Shaping a nanobody against a Paenibacillaceae ester cyclase

This site on an ester cyclase from Paenibacillaceae posed a problem of mixed chemistry. Its helices, strands and loops placed oily side chains beside charged and polar ones, along with backbone groups available for hydrogen bonding. A binder had to cover that surface while compensating for the water it displaced from the polar groups.

Target sequence: MTADYIDHAYQPHTVDGLKQMAIVLNTAFPDQYSTINEIIAQGDKVMVRMIMRGTHLGEFRGTAPTGNRIEATIYREYVIRDGQIAEHWALFDTAMLLRQIGAQLSFDNACKIKKD

Starting nanobody sequence: EVQLLESGGGLVQPGGSLRLSCAASGRTSSINTMGWFRQAPGKGREFVATIKLIIDLTYYGDSVKGRFTISRDNSKNTAYLQMNSLRAEDTAVYYCAAPGPIVLPGKYPEHFGYWGQGTQVTVSS

The two are predicted to dock like this:
């Protein structure tokens, strides 16, 4: 990674955010792995679609382990600079993941928009 | 079409240190992760550490966390395992591993398709 790496997906917006998310996922899904479905590159940008797989064996977002198998699609975008990753985005299908472990989607939070 | 070669094993006293190396050759441009596993006599392969090569993210097994460090050479296809504060229970054959080209592995041996022949580490007084 570059010295000025920016993580747009996780907080903090540094490599530490990426590392913290990895800890969360490995705690909840210790057998997790992914397979790449597609890579598209143009210029200094790379887009990847992948599927993360595993078993719900640890706590995730307040839900105790269920033993359920999970599959979640992840889209990632990278900016490459001088052969190194400079920037990273990720979109995780969190709604699908929560349904697979029997967690309820929070409609109240989705319907609570700031007035104006 | 990826070959992995471990080196740096040997006999060491408890509390000592060793550094293992794994050199990758062949079609190394497809390697996204390198990992270390170990196998004590009569046991299965235990996860030790992985490093995701593009983002330099590291993961460690619970029994080695805080004592072992995985790293890599940016200009070479070589991974290193620095083993500190060694204990008798660290005695094992240590294997270097890498996944197939479309697999982004976790920490289970089944996620890895390429394996070295192993290097013996013996911790004994």
């Amino acid at each position: 990674m570059t010295a000025d790496y920016i993580d747009h997906a996780y907080q903090p917006h540094t490599v530490d955010g990426l590392k913290q998310m990895a800890i969360v996922l490995n705690t909840a899904f210790p057998d997790q792995y992914s397979t790449i479905n597609e890579i598209i590159a143009q210029g200094d940008k790379v887009m990847v679609r992948m599927i993360m797989r595993g078993t719900h064996l640890g706590e995730f977002r307040g839900t105790a382990p269920t033993g359920n198998r999970i599959e979640a699609t992840i889209y990632r975008e990278y900016v490459i600079r001088d052969g190194q990753i400079a920037e990273h985005w990720a979109l995780f299908d969190t709604a699908m993941l929560l349904r697979q472990i029997g967690a309820q989607l929070s409609f109240d939070n989705a319907c609570k928009i700031k007035k104006d | 079409e990826v070959q992995l070669l471990e080196s740096g094993g040997g006999l060491v006293q408890p509390g000592g240190s060793l550094r293992l190396s794994c050199a990758a050759s062949g079609r190394t441009s497809s390697i996204n992760t390198m990992g270390w596993f170990r196998q004590a006599p009569g046991k299965g392969r235990e996860f030790v550490a992985t490093i995701k090569l593009i983002i330099d993210l590291t993961y460690y097994g619970d029994s080695v966390k805080g004592r072992f460090t995985i790293s890599r050479d940016n200009s070479k296809n070589t991974a290193y395992l620095q083993m500190n504060s060694l204990r008798a229970e660290d005695t094992a054959v240590y294997y270097c591993a890498a996944p197939g080209p479309i697999v982004l592995p976790g920490k289970y041996p089944e996620h890895f398709g390429y394996w070295g022949q192993g290097t013996q580490v013996t911790v004994s007084s």

All structures and binding effects described here were computed, and none was measured. Residues are numbered sequentially along each chain, without an antibody numbering scheme.

At the start, the nanobody's CDR2 loop met target Met1, Ile85 and the helical residues Leu18, Lys19 and Ala22. Its CDR3 loop ran along the stretch from target Pro30 to Ile36. Each round was compared with the parent sequence, meaning the best design up to that point.

Round 1. Binder Lys107, which rested against target Pro30, was swapped to Arg. Under this swap, the interface was predicted to become weaker, and lysine stayed. Arginine only grazed Pro30, and contacts shifted elsewhere, with binder Ile55 gaining a hydrogen bond to target Lys19 while binder Leu57 and Leu104 each lost a nonpolar partner. Since the charge was conserved, arginine's broader tip may have been the difficulty.

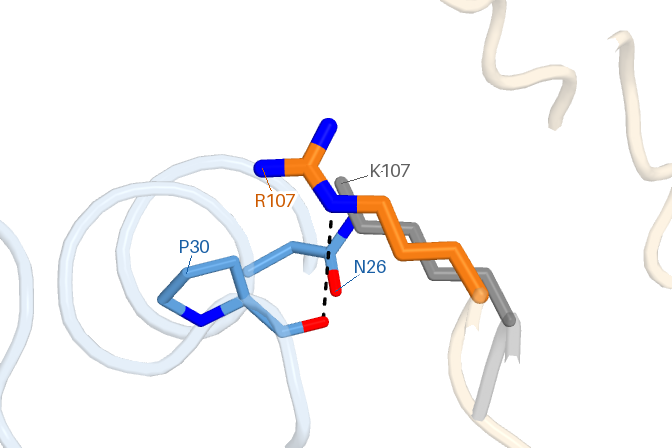
Lys107 to Arg, with the old side chain in gray, the new one in orange, and target Asn26 and Pro30 in blue. The close-ups each come from a single predicted structure, whose polar contacts are dashed; the discussion ignores those that don't recur across predictions.

Round 2. Binder Leu57, which lay against target Leu18 and Lys19, was swapped to Gln. In the computational screen, this was predicted to weaken binding greatly, and it was dropped. The variant could not be placed reliably on the target. A polar amide was probably a poor substitute for leucine beside Leu18 and the hydrocarbon stem of Lys19.

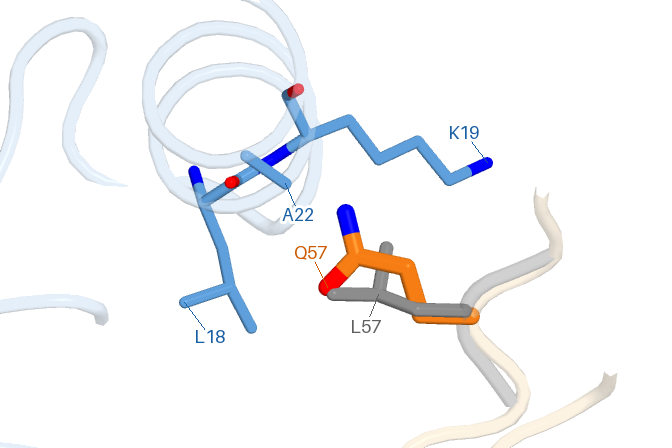
Leu57 to Gln, overlaid on the earlier design's pose, with target Leu18, Lys19 and Ala22.

Round 3. Binder Val103, in light contact with target Tyr33, Ser34 and Thr35, was swapped to Leu. When it came to this swap, predicted binding got much worse, so valine remained. No dependable bound structure emerged to explain why. Valine branches at its beta carbon and favors extended backbones, so it may have helped align its neighbors with the target strand.

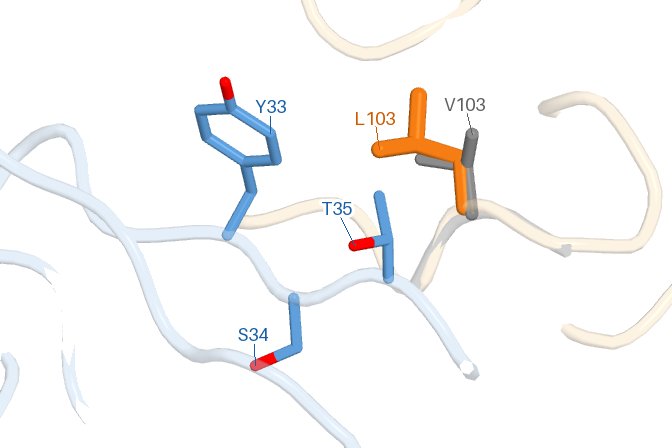
Val103 to Leu, beside target Tyr33, Ser34 and Thr35.

Round 4. Binder Ile102, whose backbone formed a hydrogen bond with that of target Ile36, was swapped to Gly. With glycine in place, the modelled interface became stronger, and this variant became the parent sequence. The hydrogen bond survived, although binder Leu57 lost touch with target Leu18. No new contact explained the gain, but removing a branched side chain may have let the loop settle with less strain.

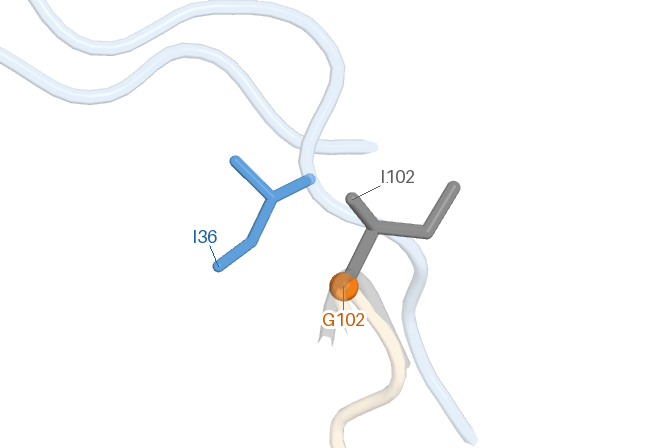
Ile102 to Gly, next to target Ile36.

Round 5. Binder Gly102, bonded through its backbone to target Ile36, was swapped to Met. The screen predicted about the same binding, and glycine was retained. Methionine kept the bond and added side-chain contacts with target Ile36 and Ile39. The cost of immobilizing a flexible chain perhaps cancelled whatever those contacts offered.

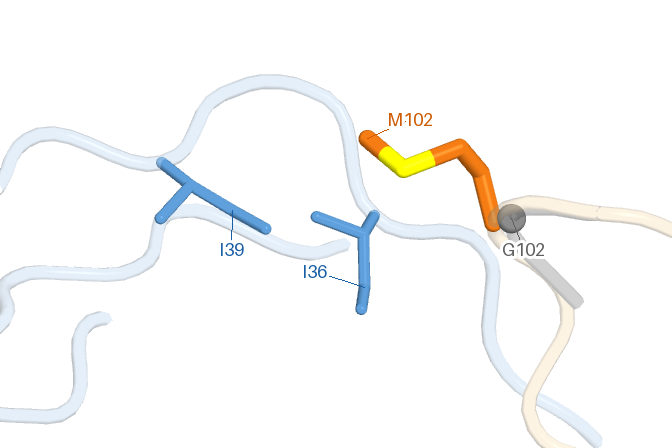
Gly102 to Met, with target Ile36 and Ile39.

Round 6. Binder Gly102, still the backbone partner of target Ile36, was swapped to Ser. As for this swap, computed binding stayed roughly where it was, and the parent sequence was unchanged. Serine made the same hydrogen bond and added nothing else, suggesting that glycine's unusual backbone freedom was not essential here.

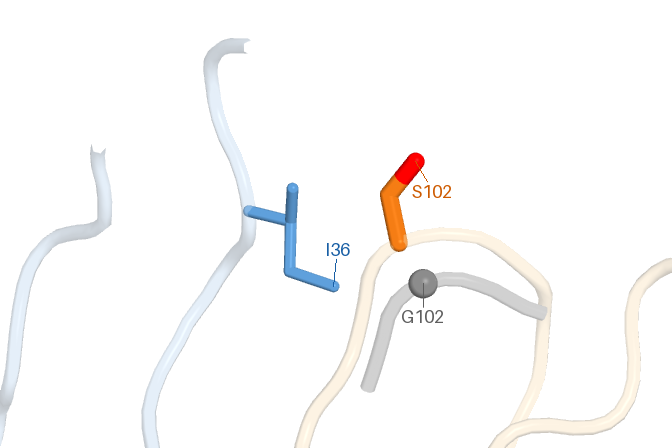
Gly102 to Ser, beside target Ile36.

Round 7. Binder Ile55, then touching target Met1 and Leu18, was swapped to Arg. Under this swap, the interface was expected to become weaker, and isoleucine stayed. Arginine kept Met1 and traded Leu18 for target Ile85, while binder Tyr108 regained target Pro30. Putting a charge among these nonpolar side chains probably cost hydration without supplying a salt bridge in return.

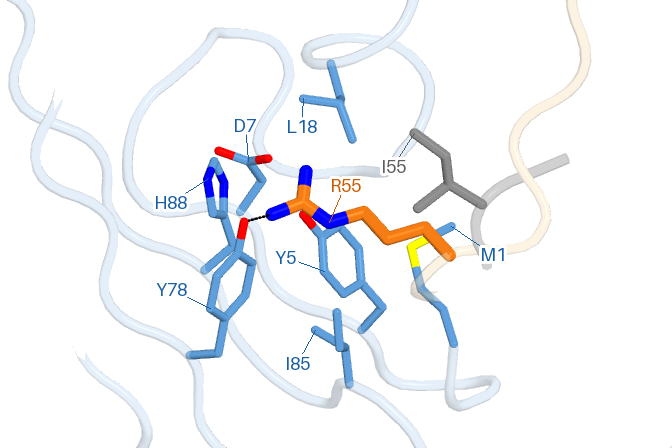
Ile55 to Arg, among target residues including Met1, Leu18, Tyr78 and Ile85.

Round 8. Two binder swaps came together, Gly102 to Ala and Leu104 to Tyr. Gly102 bonded to the backbone of target Ile36, while Leu104 bonded to that of target Ser34 and leaned on Ser34 and Met50. In the screen, the pair was predicted to leave binding essentially unchanged, and neither was adopted. Both hydrogen bonds persisted. Tyr104 lost Met50, but binder Ile55 reached target Ile85 and binder Leu57 regained target Leu18. Gains and losses may have balanced, though the separate effects were unknown.

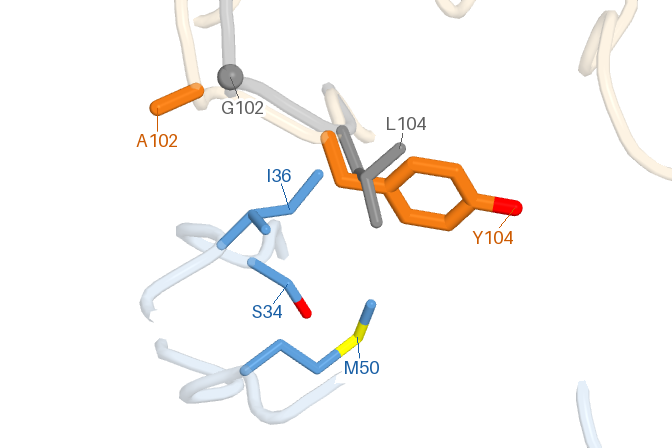
Leu104 to Tyr and Gly102 to Ala, with target Ser34, Ile36 and Met50.

Round 9. Binder Tyr108, which sat against target Asp31, was swapped to Leu. Here, predicted binding got better, and the swap entered the parent sequence. Leucine only brushed Asp31. Meanwhile, binder Leu57 moved from target Lys19 to Ile23, and binder Ile55 lost target Met1. These contacts did not clearly explain the improvement, although a smaller side chain may have fitted more easily beside the target loop.

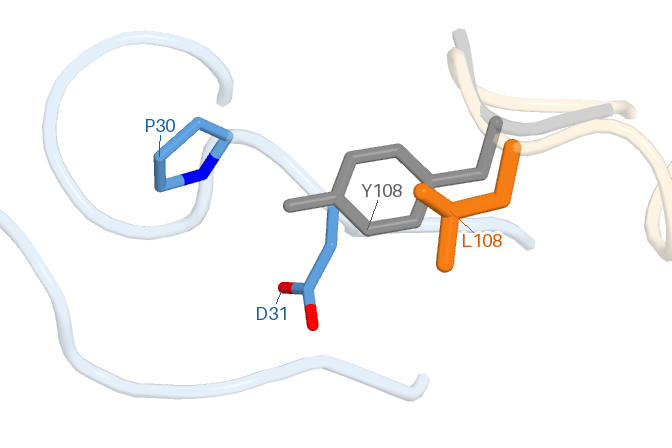
Tyr108 to Leu, near target Pro30 and Asp31.

Round 10. The binder swaps Leu104 to Arg and Leu108 to Ile were combined. Leu104 had its backbone bond to target Ser34 and contacts with Ser34 and Met50, while Leu108 skimmed target Asp31. Under this pair, the computed interface became far weaker, and both were discarded. No trustworthy binding geometry was found. A charge near Met50 was a plausible cause, but the altered branching at binder position 108 could also have contributed.

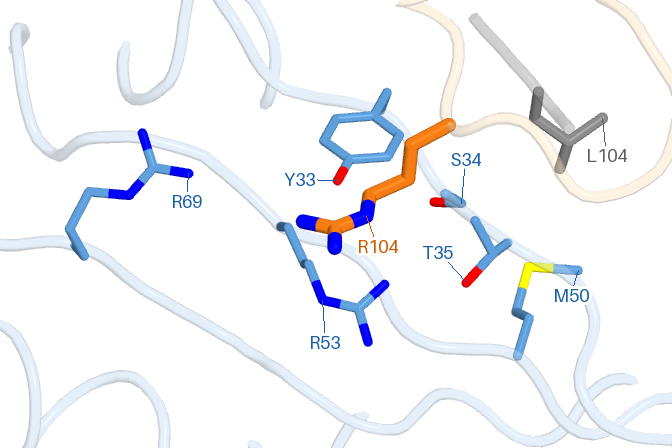
Leu104 to Arg, overlaid on the earlier design's pose, with target residues including Tyr33, Ser34, Thr35 and Met50.

Round 11. Binder Gly106, which scarcely reached target Gln32 and Tyr33, was swapped to Val. The screen predicted stronger binding, and valine was carried forward. It settled against Gln32, and earlier contacts returned between binder Ile55 and target Met1, binder Leu57 and target Lys19, and binder Leu104 and target Ile36. Valine probably filled unused space and may also have stiffened the loop.

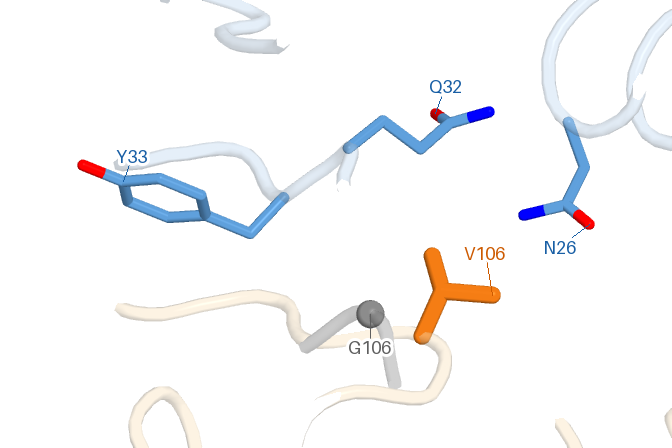
Gly106 to Val, with target Asn26, Gln32 and Tyr33.

Round 12. Binder Leu104, backbone-bonded to target Ser34 and touching Ser34, Ile36 and Met50, was swapped to Val. When it came to this swap, modelled binding stayed about level, so the parent sequence kept leucine. Valine held the bond and the Ser34 and Ile36 contacts but fell short of Met50. Elsewhere, CDR2 lost some contacts and binder Lys107 regained target Pro30. Reaching Met50 appeared to be dispensable.

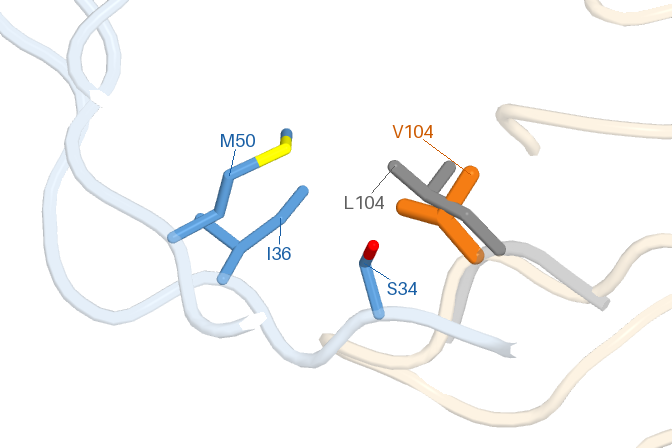
Leu104 to Val, beside target Ser34, Ile36 and Met50.

Round 13. Binder Gly102, with its backbone bond to target Ile36, was swapped to Tyr. With this swap, the interface was predicted to become much weaker, and glycine remained. Tyrosine kept the bond and pressed against Ile36, but binder Leu57 lost target Ile23 and binder Lys107 lost a hydrogen bond to target Asn26. Since methionine had been tolerated, size alone seemed an incomplete explanation. A rigid ring, like isoleucine's branch, may have been harder to accommodate than a flexible chain.

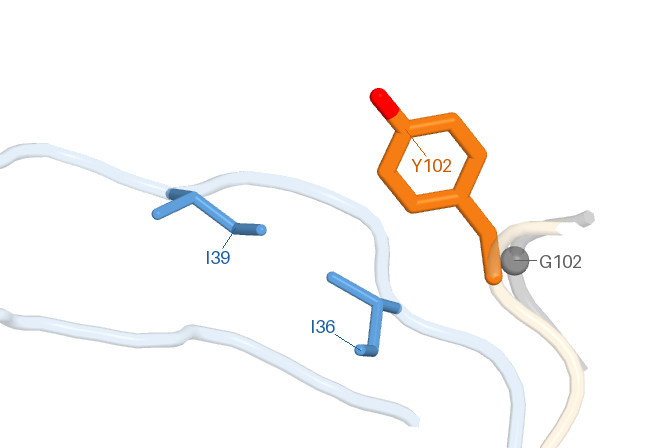
Gly102 to Tyr, near target Ile36 and Ile39.

Round 14. The binder swaps Ile55 to Tyr and Leu104 to Val were made together. Ile55 touched target Met1, Val15, Leu18 and Lys19, with a backbone hydrogen bond to Lys19, and Leu104 met target Ser34, Ile36 and Met50. In the screen, the pair was predicted to strengthen binding, and both joined the parent sequence. Tyr55 nestled among target Met1, Leu18, Tyr78 and Ile85 and formed a hydrogen bond with Tyr78, which binder Ile54 now touched too. Val104 kept the backbone bond to Ser34 and the contact with Ile36. Because Val104 alone had been neutral in the same parent sequence, the gain probably came from Tyr55, which offered both a broad nonpolar face and a hydrogen-bonding group.

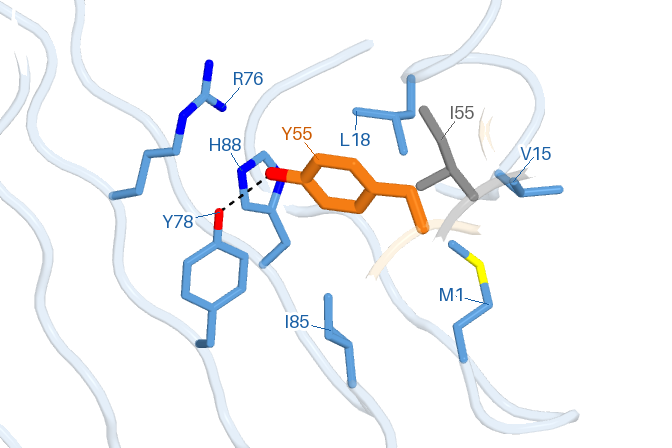
Ile55 to Tyr, among target residues including Met1, Val15, Leu18, Tyr78 and Ile85.

Round 15. Binder Pro105, in marginal contact with target Tyr33, was swapped to Val. In this case, predicted binding got far worse, and proline was kept. Valine made fuller contact with Tyr33, but binder Ile54, Leu57 and Val106 lost target Tyr78, Ala22 and Gln32, respectively. Proline's ring had probably held CDR3 in a shape that supported the wider interface.

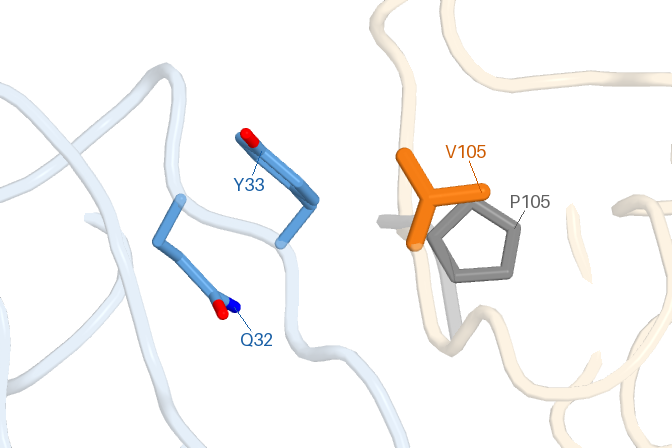
Pro105 to Val, with target Gln32 and Tyr33.

Round 16. The binder swaps Leu57 to Asn and Tyr59 to Asp were paired. Leu57 lay against target Lys19 and Ala22, and Tyr59 against target Asn26. Under these swaps, the modelled interface became much weaker, and neither was retained. Neither new residue held a consistent contact with the target. Short polar side chains probably covered the helix poorly, in keeping with round 2, although the loss could not be divided between them.

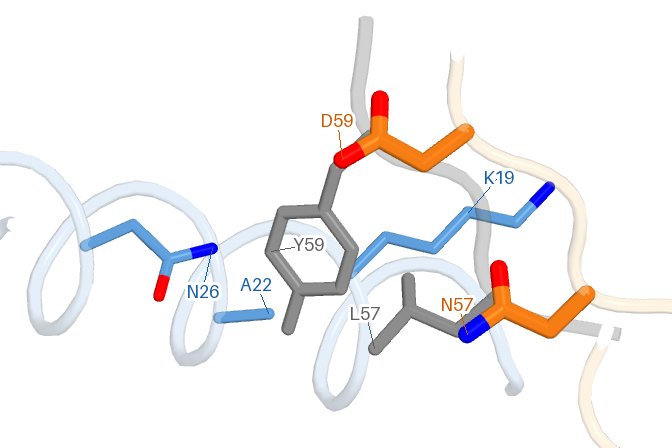
Leu57 to Asn and Tyr59 to Asp, beside target Lys19, Ala22 and Asn26.

The best design overall came from round 14 and was predicted to bind far better than the starting nanobody, with a confidently modelled interface. It carried Ile55 to Tyr, Ile102 to Gly, Leu104 to Val, Gly106 to Val and Tyr108 to Leu.

Final sequence: EVQLLESGGGLVQPGGSLRLSCAASGRTSSINTMGWFRQAPGKGREFVATIKLIYDLTYYGDSVKGRFTISRDNSKNTAYLQMNSLRAEDTAVYYCAAPGPGVVPVKLPEHFGYWGQGTQVTVSS

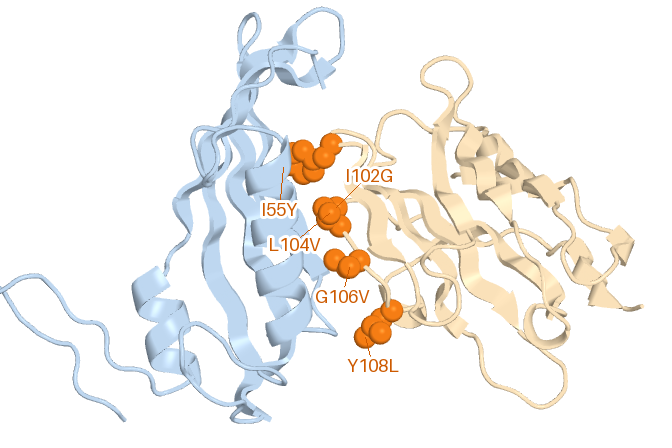
The whole final complex, with the target in pale blue, the binder in pale orange, and side chains that differ from the start as orange spheres.

Against this target, the predictions favored a largely nonpolar CDR2. Binder Ile54 and Tyr55 covered the patch around target Tyr78 and Ile85, where an aromatic side chain capable of hydrogen bonding suited position 55. Binder Leu57 and Tyr59 supplied the reach and hydrocarbon surface to cover the target helix.

In CDR3, the predictions favored backbone pairing from binder positions 102 and 104 to target Ile36 and Ser34, with a small or flexible residue at 102 and leucine or valine at 104. Binder Val103 and Pro105 were worth preserving despite their light contacts. Valine suited binder position 106 beside target Gln32, and leucine suited 108 beside target Asp31, while binder Lys107 and His111 met target Pro30 and Tyr33.

The predictions argued against arginine at binder positions 55 and 107, and possibly 104, against polar amides at 57, and against isoleucine or especially tyrosine at 102. They also gave no reward for a closer local contact that came at the expense of the rest of the interface.